Scientist: The target is a MafI family immunity protein from Candidatus Saccharibacteria: MSLTKAIQDYIDKSPYLTNIDVELATMFNDVGEWAVALEHICTILAANGCVLSSQEMAELESLIDKTKKIEYEDFDDAFLNAVKEVSNIHSSRTSV

The starting design is an 88-residue minibinder: MSLKEELIIVKKEIREKYTEFIEAMYRALKNVKNREERQEIIQQFLKFMIESLKPLVEELAELRKELKESDDDDGDDEDEEEEEEIED

A model of the two together, with the target as the first chain:
């Protein structure tokens, strides 16, 4: 399965993303901008304070790791901060 | 200017615009705690982002297509360059 398909599956099955969130993430993913698509996903999850399950967080981290192996030069400070925010929310709020 | 250089410039423009929109969105959300109000603000910014970024993303898609058809990717050598083994 291509990286594009793996990211799209994550986008489509997420219970946290609205239709407009999906549209923007899909827009980036469709053109092969995987890092920007993942940055957007992380940014929206953090902005909404979404508490990911351990499995959802692990799946997201796996996609990020796969993308870094291919396009690590596309990961900037803003993206790394967004990933950190999602991880912090997950760690501090998973016991809700 | 080469296709690779044009691609880099367009990617940088997309990244810069996206960051500007996200920062503006966070400023708008700064003191908003009501969940419905926050979601309304987020949706409004995302609509603006889509409309603003769409021309750049379309340009990027065109540049990637042209690079794939050039000697940069040898046309049909998609399997070797990219994520053919990226699996679930």
């Amino acid at each position: 399965m291509s990286l594009t398909k793996a990211i799209q599956d994550y986008i489509d099955k997420s219970p946290y993303l609205t239709n407009i969130d999906v549209e923007l993430a899909t827009m980036f993913n469709d053109v092969g901008e995987w890092a920007v698509a993942l940055e957007h996903i992380c940014t929206i999850l953090a902005a909404n304070g979404c508490v990911l399950s351990s499995q959802e967080m692990a799946e997201l981290e796996s996609l990020i790791d796969k993308t870094k192996k291919i396009e690590y030069e596309d990961f900037d400070d803003a993206f790394l901060n967004a990933v950190k925010e999602v991880s912090n929310i997950h760690s501090s709020r998973t016991s809700v | 200017m080469s296709l690779k250089e044009e691609l880099i410039i367009v990617k940088k423009e997309i990244r810069e615009k996206y960051t500007e929109f996200i920062e503006a969105m966070y400023r708008a959300l700064k003191n908003v705690k009501n969940r419905e109000e926050r979601q309304e603000i987020i949706q409004q910014f995302l609509k603006f982002m889509i409309e603003s970024l769409k021309p750049l993303v379309e340009e990027l898609a065109e540049l990637r297509k042209e690079l794939k058809e050039s000697d940069d990717d040898d046309g049909d050598d998609e399997d070797e360059e990219e994520e053919e083994e990226i699996e679930d």

Where do they meet?

Colleague: The binder's first two helices lie against a mostly helical site. The target offers nonpolar I20, L24, M27, F28 and V31, acidic E33, E39, D74 and D76, and a helical face bearing H40, T43 and A47. The structures and binding effects here are a model's predictions, presumably sensible but unmeasured.

Scientist: Take M49H, K54Y and E87R. In helix 2, M49 rests on target L24 and K54 grazes target M27, while loop residue E87 has no lasting contact. What happens?

Colleague: The variant is expected to reduce affinity. Y54 packs against M27, but H49 leaves L24, and binder Q39 and L53 lose target N48 and F28, respectively. Histidine may be too polar for L24, though its effect isn't isolated.

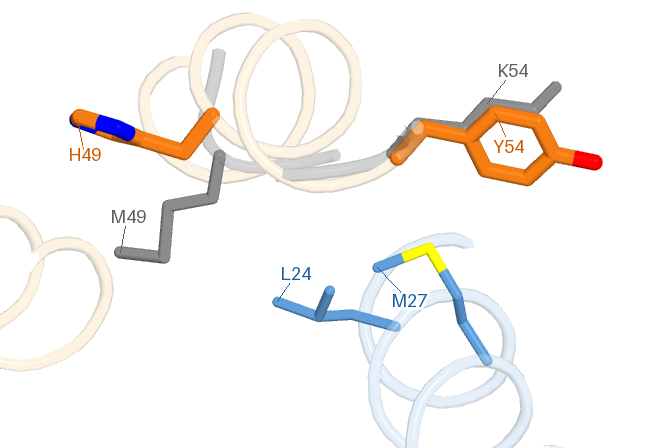
K54Y and M49H near target L24 and M27, with old side chains gray, new ones orange and target residues blue. Throughout, dashed lines are the polar contacts of just the one model drawn; the description keeps to bonds found in a majority of the models.

Scientist: What about R15K and Y26F in helix 1? R15 touches target D74, hydrogen-bonds to its backbone and pairs with D76; Y26 lies on target T43 and A47.

Colleague: This pair is predicted to boost binding and becomes the parent sequence. K15 gives up D74 but forms salt bridges with target E39 and D76. F26 keeps the same partners without the hydroxyl, while binder L46 loses target I44. Lysine may fit better between those acids, but either substitution could be responsible.

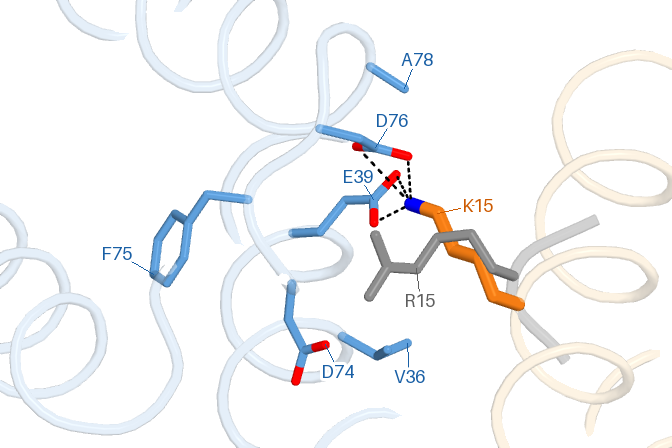
R15K with target E39, D74 and D76.

Scientist: L46, in helix 2, sits against target I20, D21 and H40. How does L46S fare?

Colleague: It outperforms in silico and is carried forward. S46 retains only I20, so added contact can't explain it. Perhaps a small polar group suits the neighborhood of charged D21 better than leucine does.

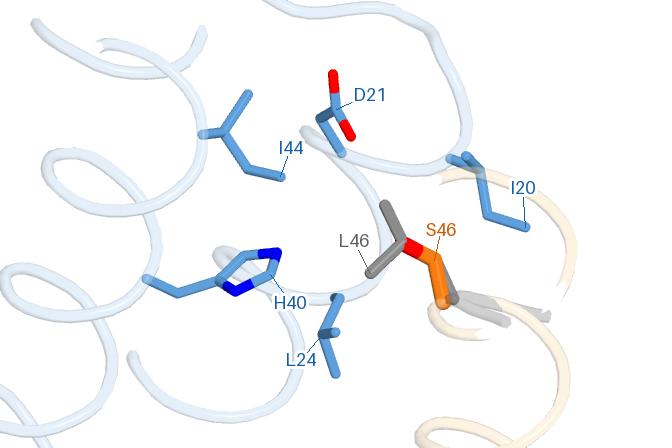
L46S with target I20, D21 and H40.

Scientist: And Q43M, L53W and E85M? In helix 2, Q43 meets target I20 and L53 meets target F28; E85, in helix 3, has no stable partner.

Colleague: Together they are computed to be strongly unfavorable. W53 reaches target M27 as well as F28, while M43 only brushes I20. Tryptophan may be too bulky here, although the weakened I20 contact could also matter.

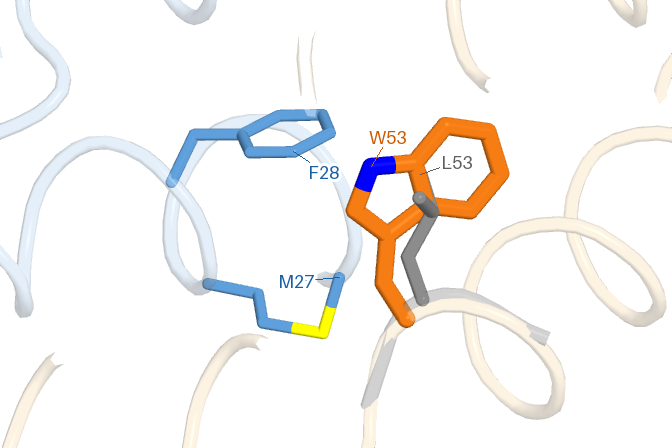
L53W beside target M27 and F28.

Scientist: Consider K11R, I42T and F48M. K11, in helix 1, forms salt bridges with target E33 and D74. In helix 2, I42 skims target D21, I44, A47 and N48, and F48 makes no steady contact.

Colleague: Predicted affinity is about the same, so the parent sequence stays. R11 preserves both bridges, as a positive side chain can, and T42 settles on I44. Nearby contacts shift from target I20 toward T18 and D21, with no apparent net benefit.

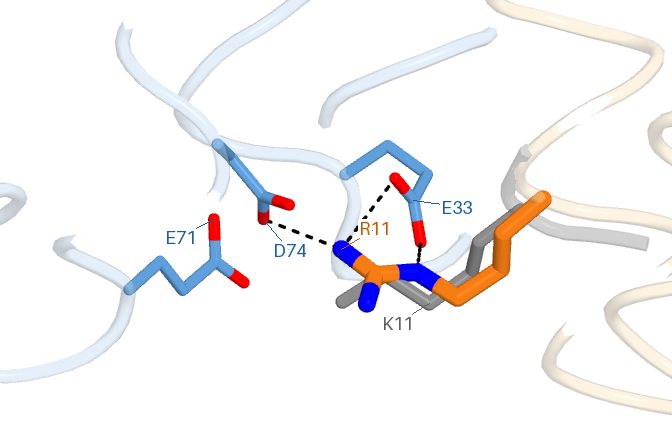
K11R with target E33, E71 and D74.

Scientist: Suppose K11R comes with K47Q and A61K instead. In helix 2, K47 grazes target I20 and A61 touches target V31.

Colleague: That is computed to be neutral. R11 again pairs with E33 and D74, Q47 rests on I20, and K61 keeps V31. Either positive residue seems to serve at position 11.

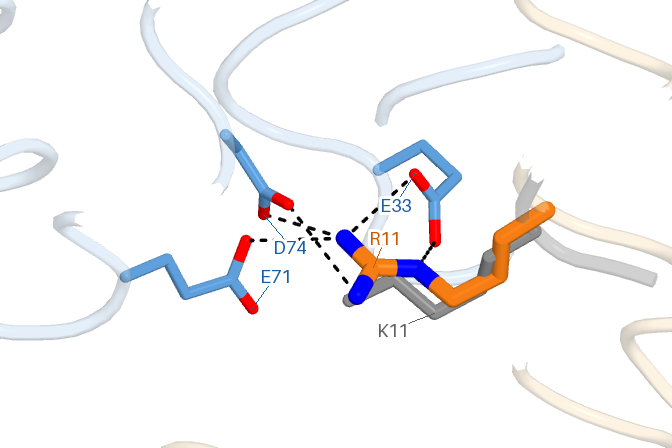
K11R near target E33 and D74.

Scientist: What of Y18S and F26L in helix 1? Y18 contacts target F28, V36, E39 and H40, hydrogen-bonding to H40, and F26 covers target T43 and A47.

Colleague: The variant is predicted to diminish binding. S18 keeps the hydrogen bond but none of the packing, and L26 scarcely reaches T43. Binder K11 also loses its bridge to target D74. The rings probably provide coverage that smaller side chains can't, though their contributions aren't separated.

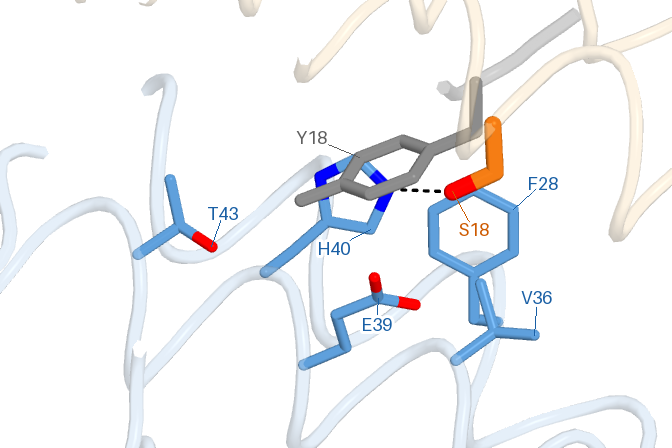
Y18S among target F28, V36, E39 and H40.

Scientist: How about I50L with E87L? I50, in helix 2, lies against target I20, E23 and L24; E87 has no regular partner.

Colleague: They come out level with the parent sequence in silico. L50 exchanges I20 for target M27, plausibly an even trade of nonpolar contact, and L87 stays unengaged.

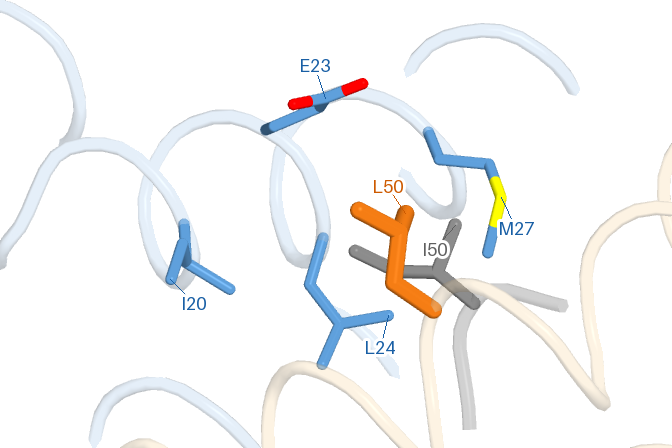
I50L with target I20, E23, L24 and M27.

Scientist: Then R38S, L60S and E85Q? In helix 2, R38 hydrogen-bonds to the backbone of target A47 and L60 leans on target E33. E85 holds nothing on the target.

Colleague: This combination underperforms in silico. S38 loses A47 and Q85 adds no contact. S60 hydrogen-bonds to E33, but binder K11 loses its salt bridge there. The new bond probably doesn't repay those losses.

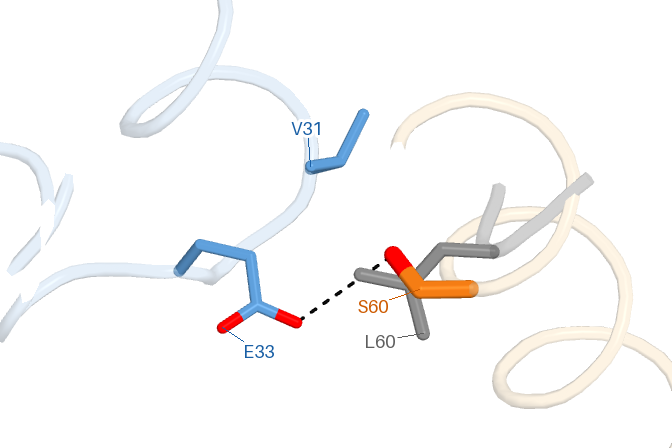
L60S beside target V31 and E33.

Scientist: What do A61Y and E78M do? A61 touches target V31, and loop residue E78 lacks a steady contact.

Colleague: Expected affinity hardly moves. Y61 still lies on V31 and M78 finds no partner. Since lysine was also tolerated, position 61 appears to have room for larger side chains.

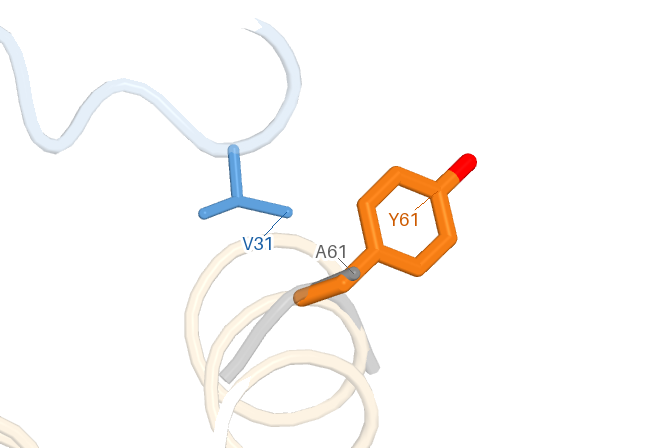
A61Y next to target V31.

Scientist: And T19N, Q43Y and E84I? Q43 contacts target I20, while neither T19 in helix 1 nor E84 in helix 3 steadily engages the target.

Colleague: These are expected to enhance affinity, and all three enter the parent sequence. Y43 lies on I20, N19 lightly brushes target E39, D76 and A78, and I84 remains free of the target. An aromatic ring may cover I20 better than glutamine, but the credit belongs to the set.

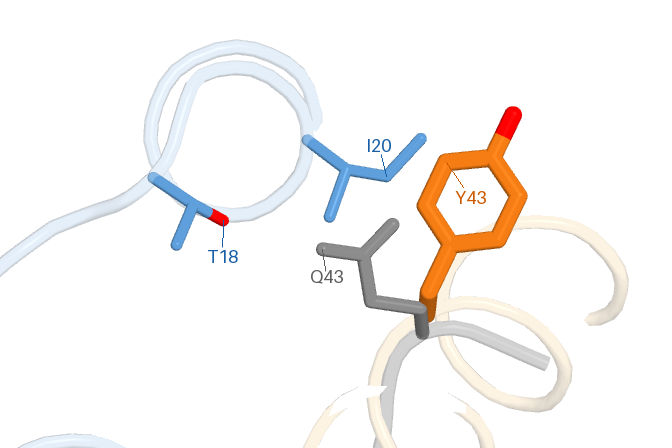
Q43Y near target T18 and I20.

Scientist: Now take Y43H, M49N and L53V. The old residues rest on target I20, L24 and F28, respectively.

Colleague: The result is computed to be unfavorable. Each replacement keeps its partner, so the contacts alone don't explain it. Smaller or more polar side chains may bury this nonpolar surface less well.

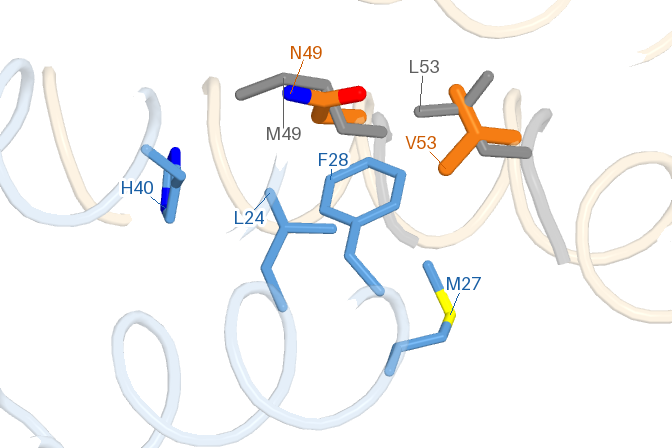
L53V and M49N with target L24, M27 and F28.

Scientist: What about K47E, V57L and E82D? K47 skims target I20; V57, in helix 2, nestles against target M27, F28 and V31; and E82, in helix 3, touches target S2.

Colleague: Binding is predicted to stay much the same. L57 keeps valine's partners, E47 packs against I20, and D82 lets go of S2. A slightly larger aliphatic residue seems acceptable at 57.

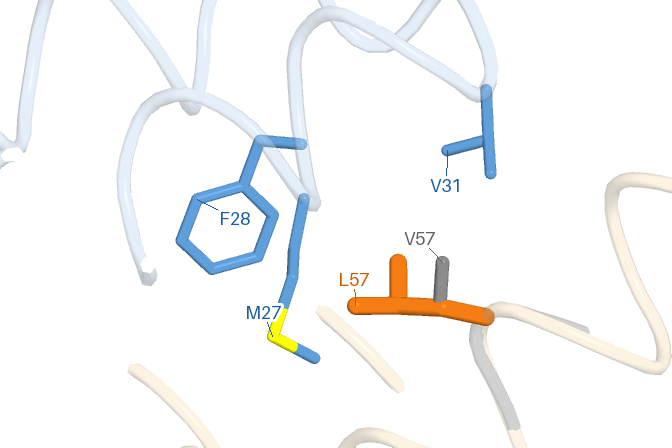
V57L among target M27, F28 and V31.

Scientist: And R64K, E82L and I86L? R64, in helix 2, pairs with target E33 and hydrogen-bonds to the backbone of target V31. E82 meets target S2, and loop residue I86 meets target M1 and K66.

Colleague: The variant ties with the parent sequence in silico. K64 keeps arginine's interactions and adds a backbone bond to target G32. L82 and L86 both disengage, suggesting that these tail contacts contribute little.

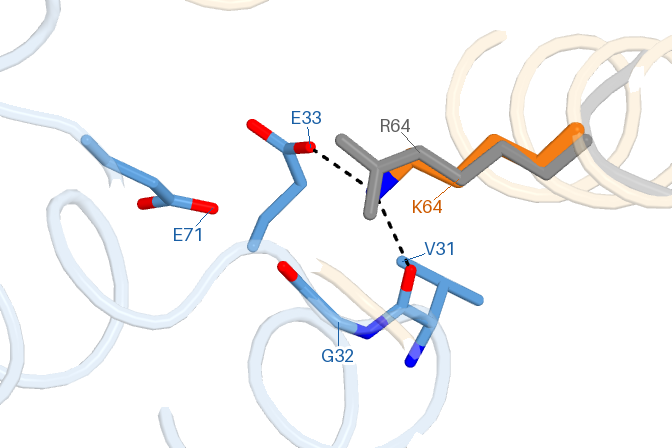
R64K with target V31, G32 and E33.

Scientist: How do I50A, L60I and I86L compare? On the target, I50 touches I20, E23 and L24, L60 touches E33, and I86 touches M1 and K66.

Colleague: No real change in affinity is expected. A50 retains only L24, I60 reaches target V31 alongside E33, and L86 detaches. Either bulk at 50 is dispensable or I60 makes up for it.

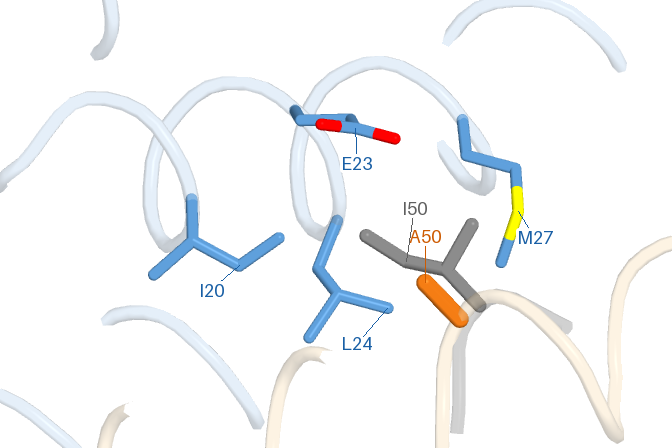
I50A near target I20, E23 and L24.

Scientist: What does I50L do alone, starting from those same I20, E23 and L24 contacts?

Colleague: Its computed effect is neutral, and the parent sequence keeps isoleucine. Leucine again swaps target I20 for M27, supporting the idea that this position is permissive.

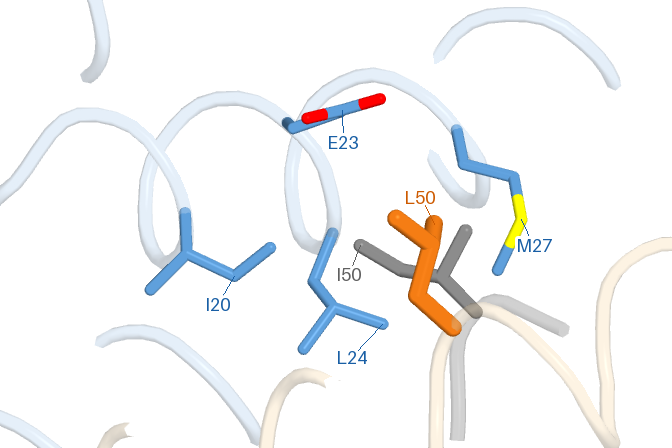
I50L beside target I20, E23, L24 and M27.

Scientist: And K11A alone? K11 lies along target E33 and forms salt bridges with it and D74.

Colleague: That substitution is expected to reduce affinity. A11 only grazes E33, and both bridges disappear. Given that arginine was tolerated, a long, positively charged side chain is probably what these acids need.

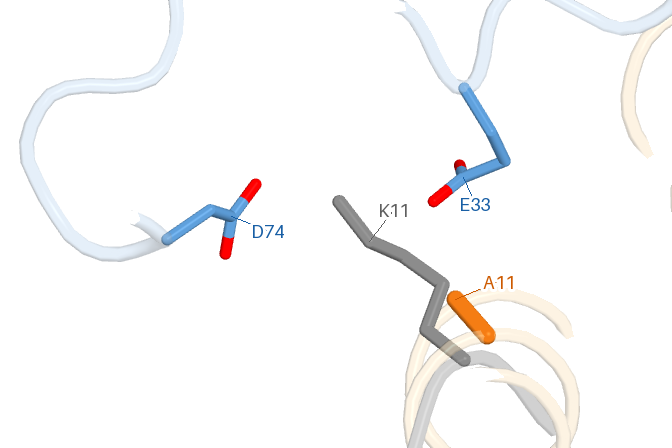
K11A with target E33 and D74.

Scientist: Consider Y43A, L60Q and E82A, where the old residues contact target I20, E33 and S2, respectively.

Colleague: They are predicted to diminish binding. A43 hardly reaches I20 and A82 leaves S2. Q60 touches target V31 and hydrogen-bonds to E33, but binder R64 loses its E33 bridge and A61 loses V31. As with serine, a polar residue at 60 may compete with a salt bridge, though losing the ring at 43 could matter as much.

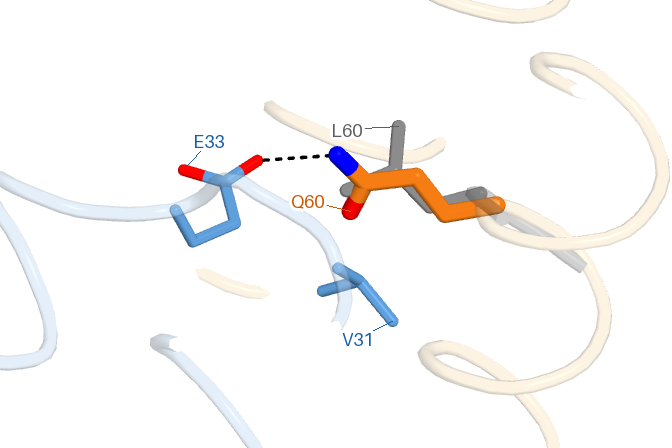
L60Q near target V31 and E33.

Scientist: What happens with V57Y, where valine sits against target M27, F28 and V31?

Colleague: It underperforms in silico by a wide margin. Y57 keeps M27 and V31 but loses F28, and binder A61 comes off V31. Leucine was accommodated, so tyrosine's large, rigid ring likely doesn't fit the space.

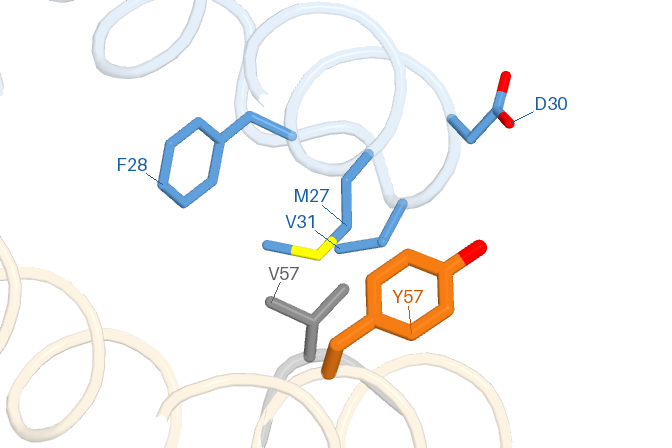
V57Y among target M27, F28 and V31.

Scientist: Which design is best overall?

Colleague: The one carrying R15K, T19N, Y26F, Q43Y, L46S and E84I. It far outperforms the starting design in silico, and its interface is predicted with confidence.

Its sequence is: MSLKEELIIVKKEIKEKYNEFIEAMFRALKNVKNREERQEIIYQFSKFMIESLKPLVEELAELRKELKESDDDDGDDEDEEEEIEIED

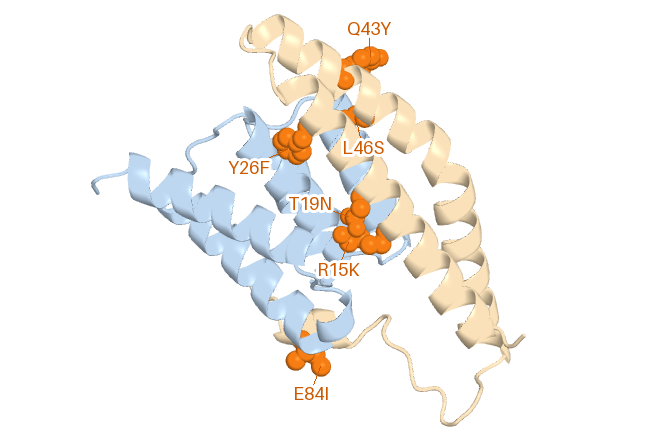
The whole final complex, with the target pale blue, the binder pale orange and side chains that differ from the start as orange spheres.

Scientist: So what does this target want from a binder?

Colleague: The predictions favor nonpolar packing flanked by positive charges. Lysine or arginine suits binder positions 11 and 64, by target E33, and lysine at 15 pairs with target E39 and D76. Position 57 prefers a modest aliphatic side chain, valine or leucine, against target M27, F28 and V31, while 46 does better with serine than leucine.

From combined substitutions, and so less certainly, they favor aromatic rings at 18, 26 and 43, methionine at 49, leucine at 53, leucine or isoleucine at 60, and arginine at 38 reaching the target's backbone. Binder positions 47, 50 and 61 and the tail appear forgiving.

The clearest things to avoid are tyrosine at 57 and trimming away the charged side chain at 11. Tryptophan at 53, polar residues at 49 or 60, and shrinking the aromatic residues also accompany weaker predicted binding.